# Reading side-chain swaps in a minibinder for a HIT domain protein

The target is a HIT domain-containing protein from candidate division Zixibacteria: MSCIFCGIIKREKPAKIHFEDDTLIVFADILPRAALHLLICPKSHFLTLLDTPDEILLAILDRARTIARELGIEDNFRLVLNNGAKSGQIVEHLHFHFMSNAPHLESSSRR

The starting binder has 91 residues: SYSYEEYYEKLEEEKKIARKAIDEVLEEYRELVEEAEYFDFEDIQEVAEELKEIVVKRIREKYGIKEISDLFRLYVFLVIYYELRDVAESR

Co-folded model of the target and the binder:
């Protein structure tokens, strides 16, 4: 079975894409659990934290800092990795949840 | 096939039907849902997958949606999964 996130990367499946470069794609979660709920994903298909090169992990953390600064939420976000199915990983493509309930995000995140 | 924008609109309409079907199935299986109090993550994932298949069948047969995408199936699964997690975490 093909990976849904790989399908989003290839534009075979729709998502609201917030950022993309050669390494990463950032898009809205289909079932948001916060006012802002983004997924920060490498374009290469790594399964878990344990399979992922350091340079990719650093790129993800750097992107999270950039998102926080651009949105003015430097002190009000969660970055969550569910590593492995037994800890709540549903899609088997490494992704970090970037989430915030900062009040000024509620109207923008609905778009 | 759909344009990208039309695909989003179709998905949003289907989410409404999905929520109706999910509510029906979770009520029909309420004893199983209540047992989630005792589930670990692996149990929750397994039961959510099974209930998702029942919901998908309901959507196809009762609500007449014949073409069900992988993305829509993921949405149905996630709604059920978090419903069960909420029960498990309430104890």
């Amino acid at each position: 079975m093909s990976c849904i996130f790989c399908g989003i990367i290839k534009r075979e499946k729709p998502a609201k894409i917030h950022f993309e470069d050669d390494t990463l794609i950032v898009f809205a979660d289909i079932l948001p659990r916060a006012a802002l709920h983004l997924l920060i994903c490498p374009k290469s298909h790594f399964l878990t934290l344990l399979d992922t090169p350091d340079e990719i992990l650093l790129a993800i953390l750097d992107r999270a800092r950039t998102i926080a600064r651009e949105l003015g939420i430097e002190d009000n976000f969660r970055l969550v990795l569910n590593n492995g199915a037994k800890s709540g990983q549903i899609v088997e493509h490494l992704h970090f949840h970037f989430m915030s309930n900062a009040p000024h995000l509620e109207s923008s995140s609905r778009r | 096939s759909y344009s990208y924008e039309e695909y989003y609109e179709k998905l949003e309409e289907e989410k409404k039907i999905a929520r109706k079907a999910i509510d029906e199935v979770l009520e029909e299986y309420r004893e199983l849902v209540e047992e989630a109090e005792y589930f670990d993550f692996e149990d929750i994932q397994e039961v959510a997958e099974e209930l998702k298949e029942i919901v998908v069948k309901r959507i196809r047969e009762k609500y007449g949606i014949k073409e069900i995408s992988d993305l829509f199936r993921l949405y149905v699964f996630l709604v059920i999964y978090y419903e069960l997690r909420d029960v498990a975490e309430s104890r």

The site is mostly loops. The target offers nonpolar surface at Pro14, Ile30, Leu31, Ile90, Val91 and the helical Ile4, with positive charges at Lys13, Arg33 and Lys86. The binder's third helix supplies most contacts, helped by the first two. All structures and binding effects here are computed, not measured.

## Phenylalanine 41 to glutamate

Phe41, in the binder's second helix, rests against target Lys86 and Ser87. Is the glutamate mutant predicted to be a stronger binder?

Result: No, it is predicted to be far weaker. No reliable pose emerges, suggesting that in this sequence the ring helps steady the complex.

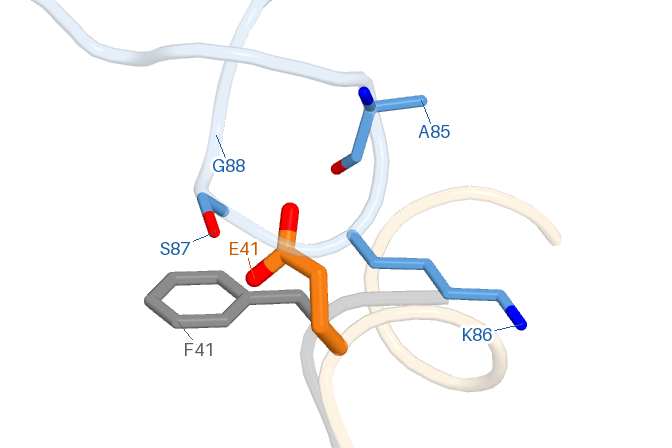
Phenylalanine 41 (gray) to glutamate (orange), overlaid on the earlier pose, with target Ala85 through Gly88 in blue. Here and below, any dashes link polar atoms that lie close in one sampled model; the description keeps to bonds found in a majority of the models.

## Lysine 15 to glutamate

The binder's Lys15, in the first helix, hydrogen-bonds to the backbone of target Ile30. Suppose it becomes glutamate: what happens to binding?

Result: Little change is predicted. The hydrogen bond disappears and seems dispensable, while binder Tyr82 picks up target Leu31.

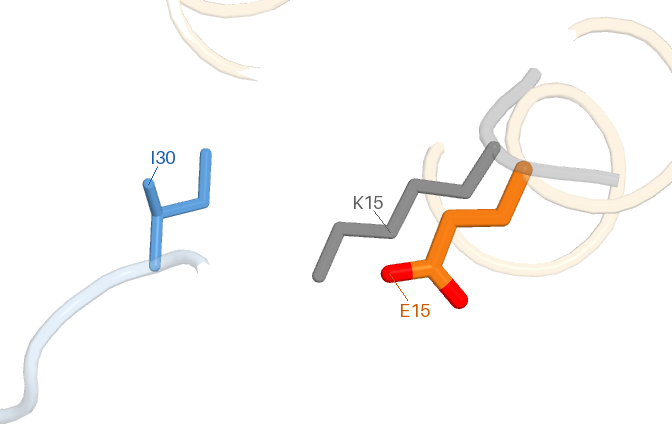
Lysine 15 to glutamate, beside target Ile30.

## Aspartate 70 to leucine

Asp70, in the binder's third helix, touches target Ile4 and forms a salt bridge with target Lys13. Is leucine worth trying?

Result: Probably not; predicted binding falls sharply, with no dependable pose. Leucine cannot pair with lysine's charge, a likely cause.

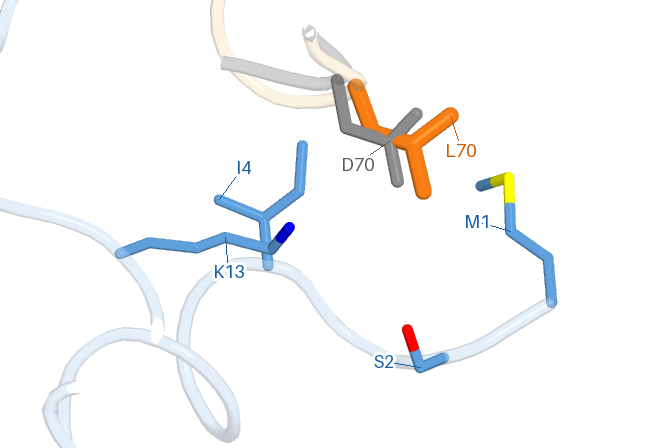
Aspartate 70 to leucine, overlaid on the earlier pose near target Ile4 and Lys13.

## Phenylalanine 41 to aspartate

This swap puts a short acid where the binder's ring meets target Lys86 and Ser87. Is it worth synthesizing, judging by predicted binding?

Result: No, it is expected to bind far worse, and its placement is uncertain. As with glutamate, an acid near Lys86 apparently cannot replace the ring in this sequence.

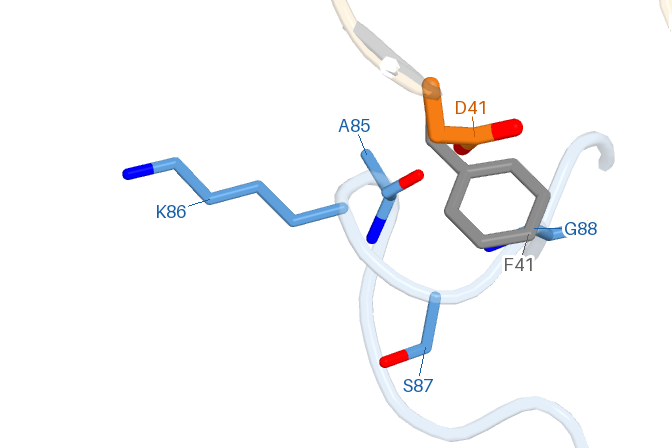
Phenylalanine 41 to aspartate, overlaid on the earlier pose near target Lys86 and Ser87.

## Aspartate 70 to histidine

Histidine replaces the binder's acid beside target Ile4 and Lys13. Is modelled binding tighter or looser?

Result: Much looser, by prediction, with no settled pose. Histidine is polar but not negative, so polarity alone seems insufficient.

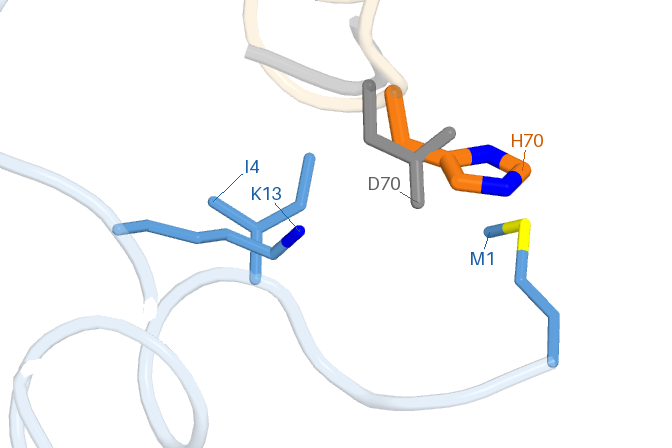
Aspartate 70 to histidine, overlaid on the earlier pose near target Ile4 and Lys13.

## Tyrosine 75 to glutamine

Tyr75, in the binder's third helix, covers target Ile30 and Leu31. Is glutamine expected to make a stronger binder?

Result: No, a far weaker one is predicted, and it cannot be placed reliably. A polar amide is presumably a poor cover for this greasy patch.

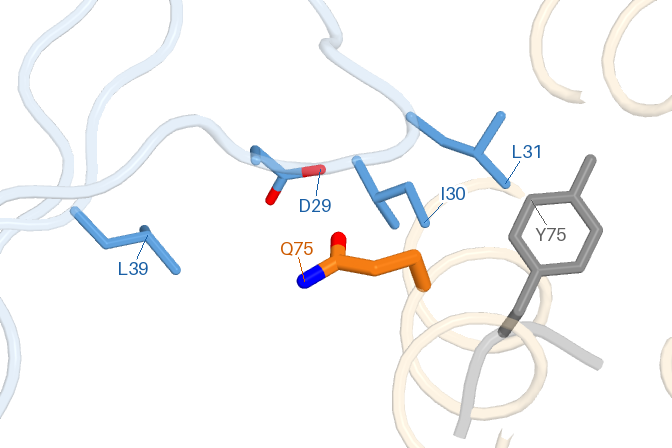
Tyrosine 75 to glutamine, near target Asp29, Ile30, Leu31 and Leu39.

## Tyrosine 81 to phenylalanine

The binder's Tyr81, in the third helix, leans on target Ile90. Suppose phenylalanine takes its place: how does binding respond?

Result: Little change is expected. The ring still meets Ile90, so the hydroxyl looks unnecessary. Binder Tyr7, Lys15 and Tyr82 add packing against target Lys13, Ile30 and Leu31, respectively, without evident benefit.

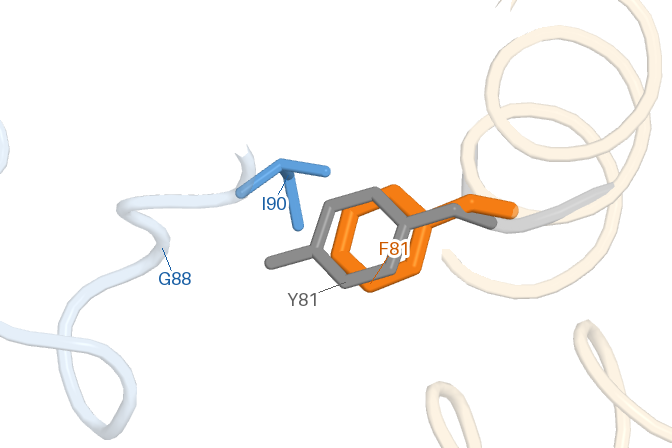
Tyrosine 81 to phenylalanine, beside target Gly88 and Ile90.

## Leucine 71 to methionine

Leu71, in the binder's third helix, nestles against target Pro14 and Ile30. Is methionine worth a try?

Result: Probably not; computed binding drops steeply and no convincing pose remains. Both residues are nonpolar, so leucine's branched shape may be what matters.

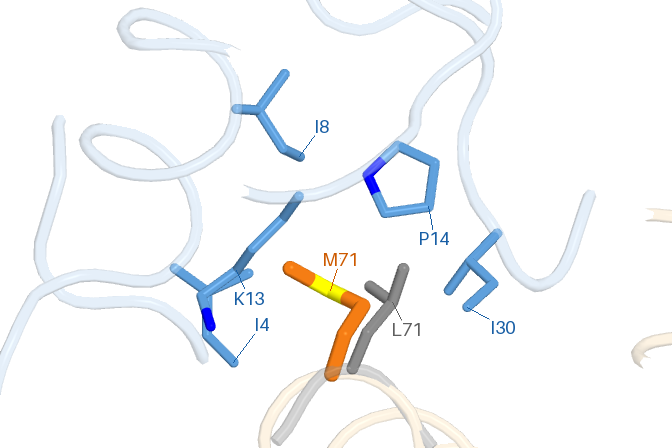
Leucine 71 to methionine, overlaid on the earlier pose near target Ile4, Pro14 and Ile30.

## Aspartate 70 to tyrosine

An aromatic ring replaces the binder's acid next to target Ile4 and Lys13. Is this mutant worth making?

Result: No, it is predicted to bind far worse, with its pose unresolved. Leucine, histidine and tyrosine all remove the negative charge, which points to the salt bridge.

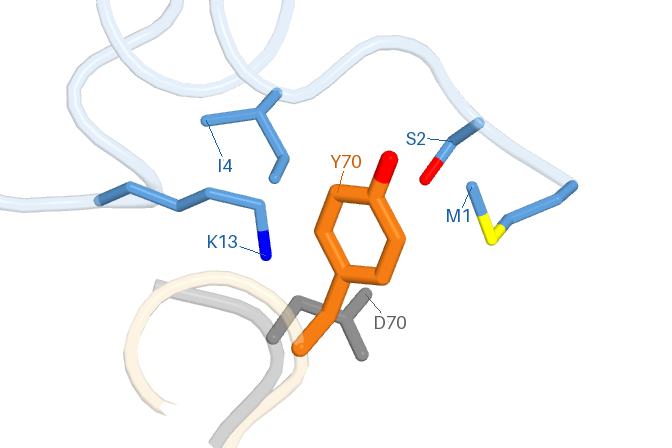
Aspartate 70 to tyrosine, overlaid on the earlier pose near target Ile4 and Lys13.

## Glutamine 45 to serine

Gln45, in the binder's second helix, only grazes target Ala85, Gln89 and Ile90. Is computed binding tighter or looser with serine?

Result: Neither, in the prediction. Serine makes no lasting contact, but there is probably little to lose. Binder Lys15 gains packing against target Ile30, and binder Asp86 a salt bridge to target Arg33.

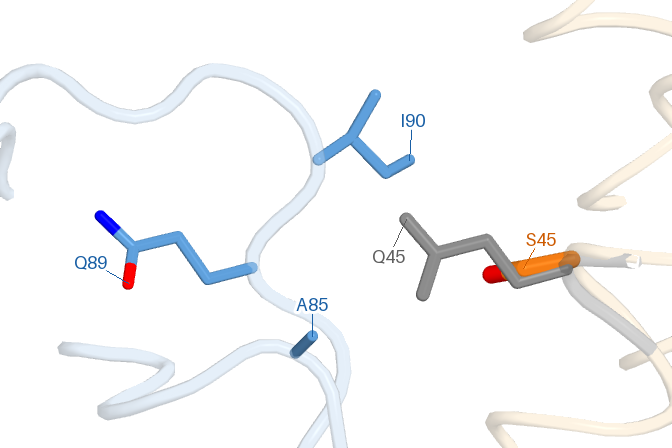
Glutamine 45 to serine, near target Ala85, Gln89 and Ile90.

## Tyrosine 7 to glutamate

The binder's Tyr7, in the first helix, lies against target Pro14. Is the glutamate mutant expected to be a stronger binder?

Result: Yes, it is predicted to be stronger, and it replaces the starting binder as the best design so far. Glutamate still touches Pro14, so contacts do not explain the gain. Longer-range attraction to target Arg11 and Lys13 is one possibility.

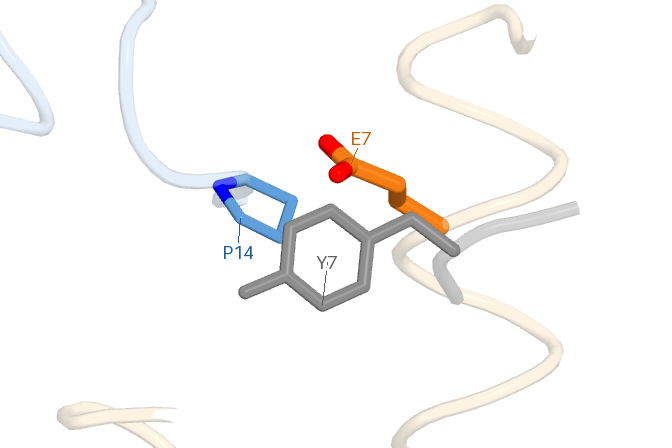
Tyrosine 7 to glutamate, beside target Pro14.

## Valine 79 to alanine

Val79, in the binder's third helix, contacts target Leu31. Suppose it shrinks to alanine: what happens to binding?

Result: It is predicted to improve, making this the best design so far. Alanine only brushes Leu31, while binder Tyr82 now reaches that residue and binder Phe41 adds target Gly88. Less bulk may let the neighbors settle closer.

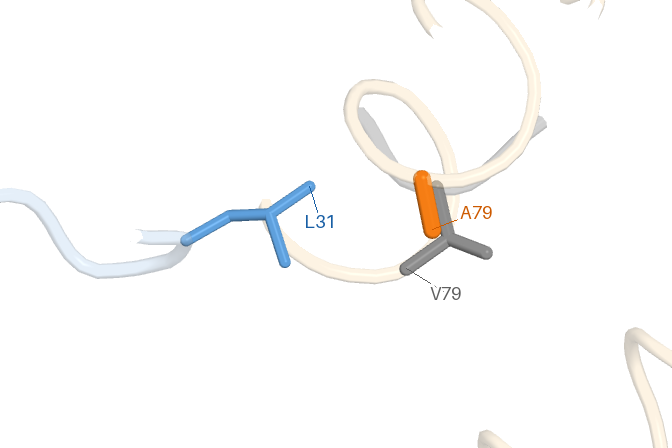
Valine 79 to alanine, beside target Leu31.

## Phenylalanine 41 to glutamate and phenylalanine 72 to leucine

Binder Phe41 now lies along target Lys86, Ser87 and Gly88, while Phe72, in the binder's third helix, has no consistent target contact. Are glutamate at 41 and leucine at 72 worth trying together?

Result: Probably, yes. A large gain is predicted, and both swaps carry forward. Glu41 keeps only the Lys86 contact, and Leu72 stays off the target. Binder Leu71 gains target Lys13, and binder Arg85 approaches target Arg33.

These contacts leave the gain unexplained. Glutamate 41 alone fares badly in the starting binder, so context seems to matter, whether from Leu72, the swaps at 7 and 79, or both. Neither new swap can be credited separately.

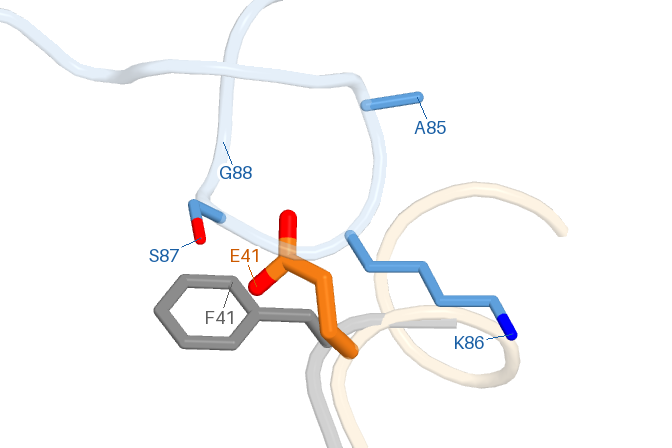
Phenylalanine 41 to glutamate, near target Ala85 through Gly88.

## Arginine 85 to glutamine

Arg85, in the binder's third helix, sits near another positive charge, target Arg33. Going by predicted binding, is the neutral glutamine mutant worth synthesizing?

Result: Probably not; predicted binding looks unchanged, and the swap is left behind. Glutamine removes the like-charge pairing and makes no stable contact, so any repulsion appears mild.

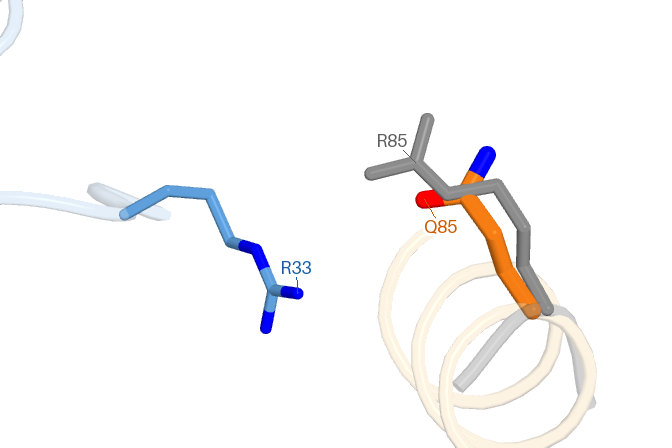
Arginine 85 to glutamine, beside target Arg33.

## Tyrosine 75 to leucine

Leucine replaces the binder's ring over target Ile30 and Leu31. Is predicted binding tighter or looser?

Result: Looser than the best design so far, as modelled. Leucine holds Ile30 but loses Leu31, and binder Arg85 is no longer near target Arg33. Taken with the glutamine mutant, this suggests the patch needs a broad nonpolar surface.

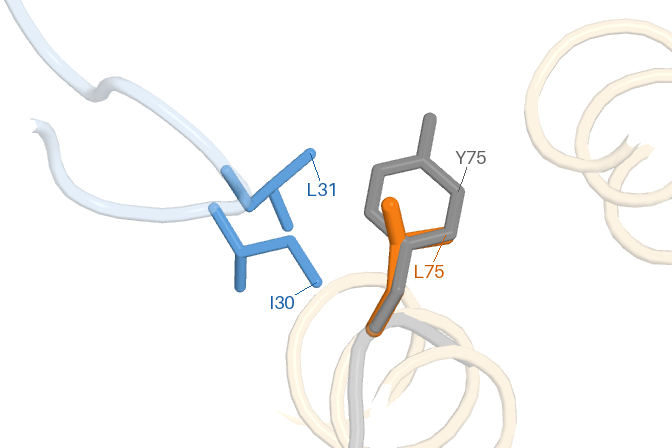
Tyrosine 75 to leucine, beside target Ile30 and Leu31.

## Glutamate 7 to lysine and tyrosine 8 to arginine

In the binder's first helix, Glu7 touches target Pro14, and Tyr8 lies along target Pro14, Ala15 and Lys16. Are lysine at 7 and arginine at 8 expected to make a stronger binder?

Result: No, a far weaker one is predicted, without a trustworthy pose. Positive charge near the target's lysines, loss of the ring, or both could be responsible.

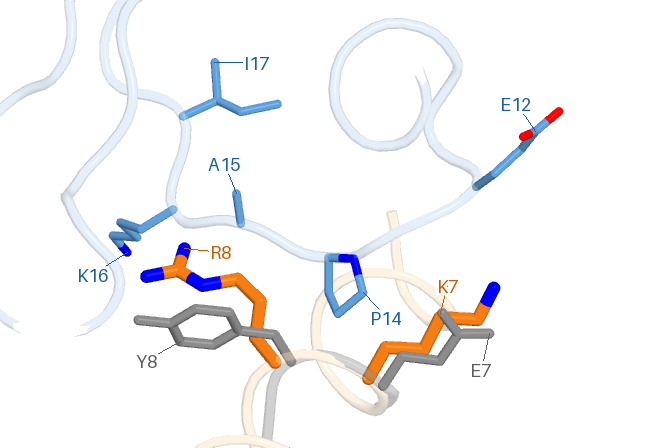
Glutamate 7 to lysine and tyrosine 8 to arginine, overlaid on the earlier pose near target Pro14, Ala15 and Lys16.

## Tyrosine 8 to phenylalanine

Suppose binder Tyr8, against target Pro14, Ala15 and Lys16, loses only its hydroxyl. What happens to binding?

Result: Very little change is expected, and tyrosine stays. Phenylalanine keeps the same contacts, suggesting that the ring does the work.

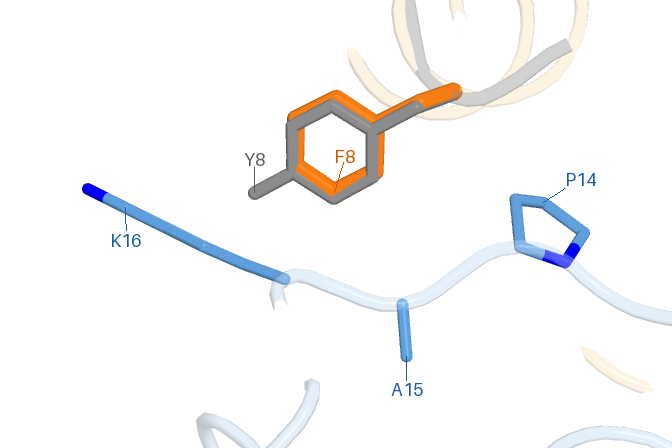
Tyrosine 8 to phenylalanine, beside target Pro14, Ala15 and Lys16.

## What this target wants

The best design overall combines tyrosine 7 to glutamate, phenylalanine 41 to glutamate, phenylalanine 72 to leucine and valine 79 to alanine. It is predicted to bind far better than the start, with a confidently modelled interface.

Its sequence: SYSYEEEYEKLEEEKKIARKAIDEVLEEYRELVEEAEYFDEEDIQEVAEELKEIVVKRIREKYGIKEISDLLRLYVFLAIYYELRDVAESR

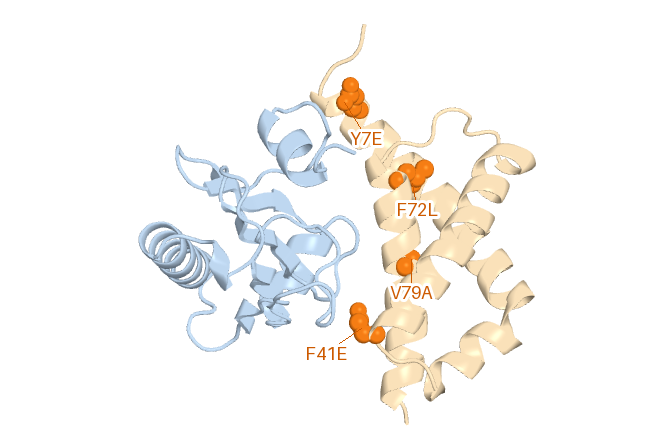
The final complex, with the target pale blue, the binder pale orange and side chains that differ from the start as orange spheres.

The predictions favor a binder with aspartate at 70 for target Lys13, branched leucine at 71 against target Pro14 and Ile30, tyrosine at 75 across target Ile30 and Leu31, and an aromatic ring at 8 along target Pro14 to Lys16. Binder Leu74, Phe77 and Leu78, untested here, cover target Ile4, Ile90 and Val91, alongside either tyrosine or phenylalanine at 81.

They also favor glutamate at binder position 7 and a small side chain at 79. Glutamate at 41 is favored only in company with those swaps and Leu72, while positions 15, 45 and 85 tolerate the swaps tried. The predictions argue against removing the charge at 70, using methionine at 71, giving up the ring at 75, or making 7 and 8 both positive.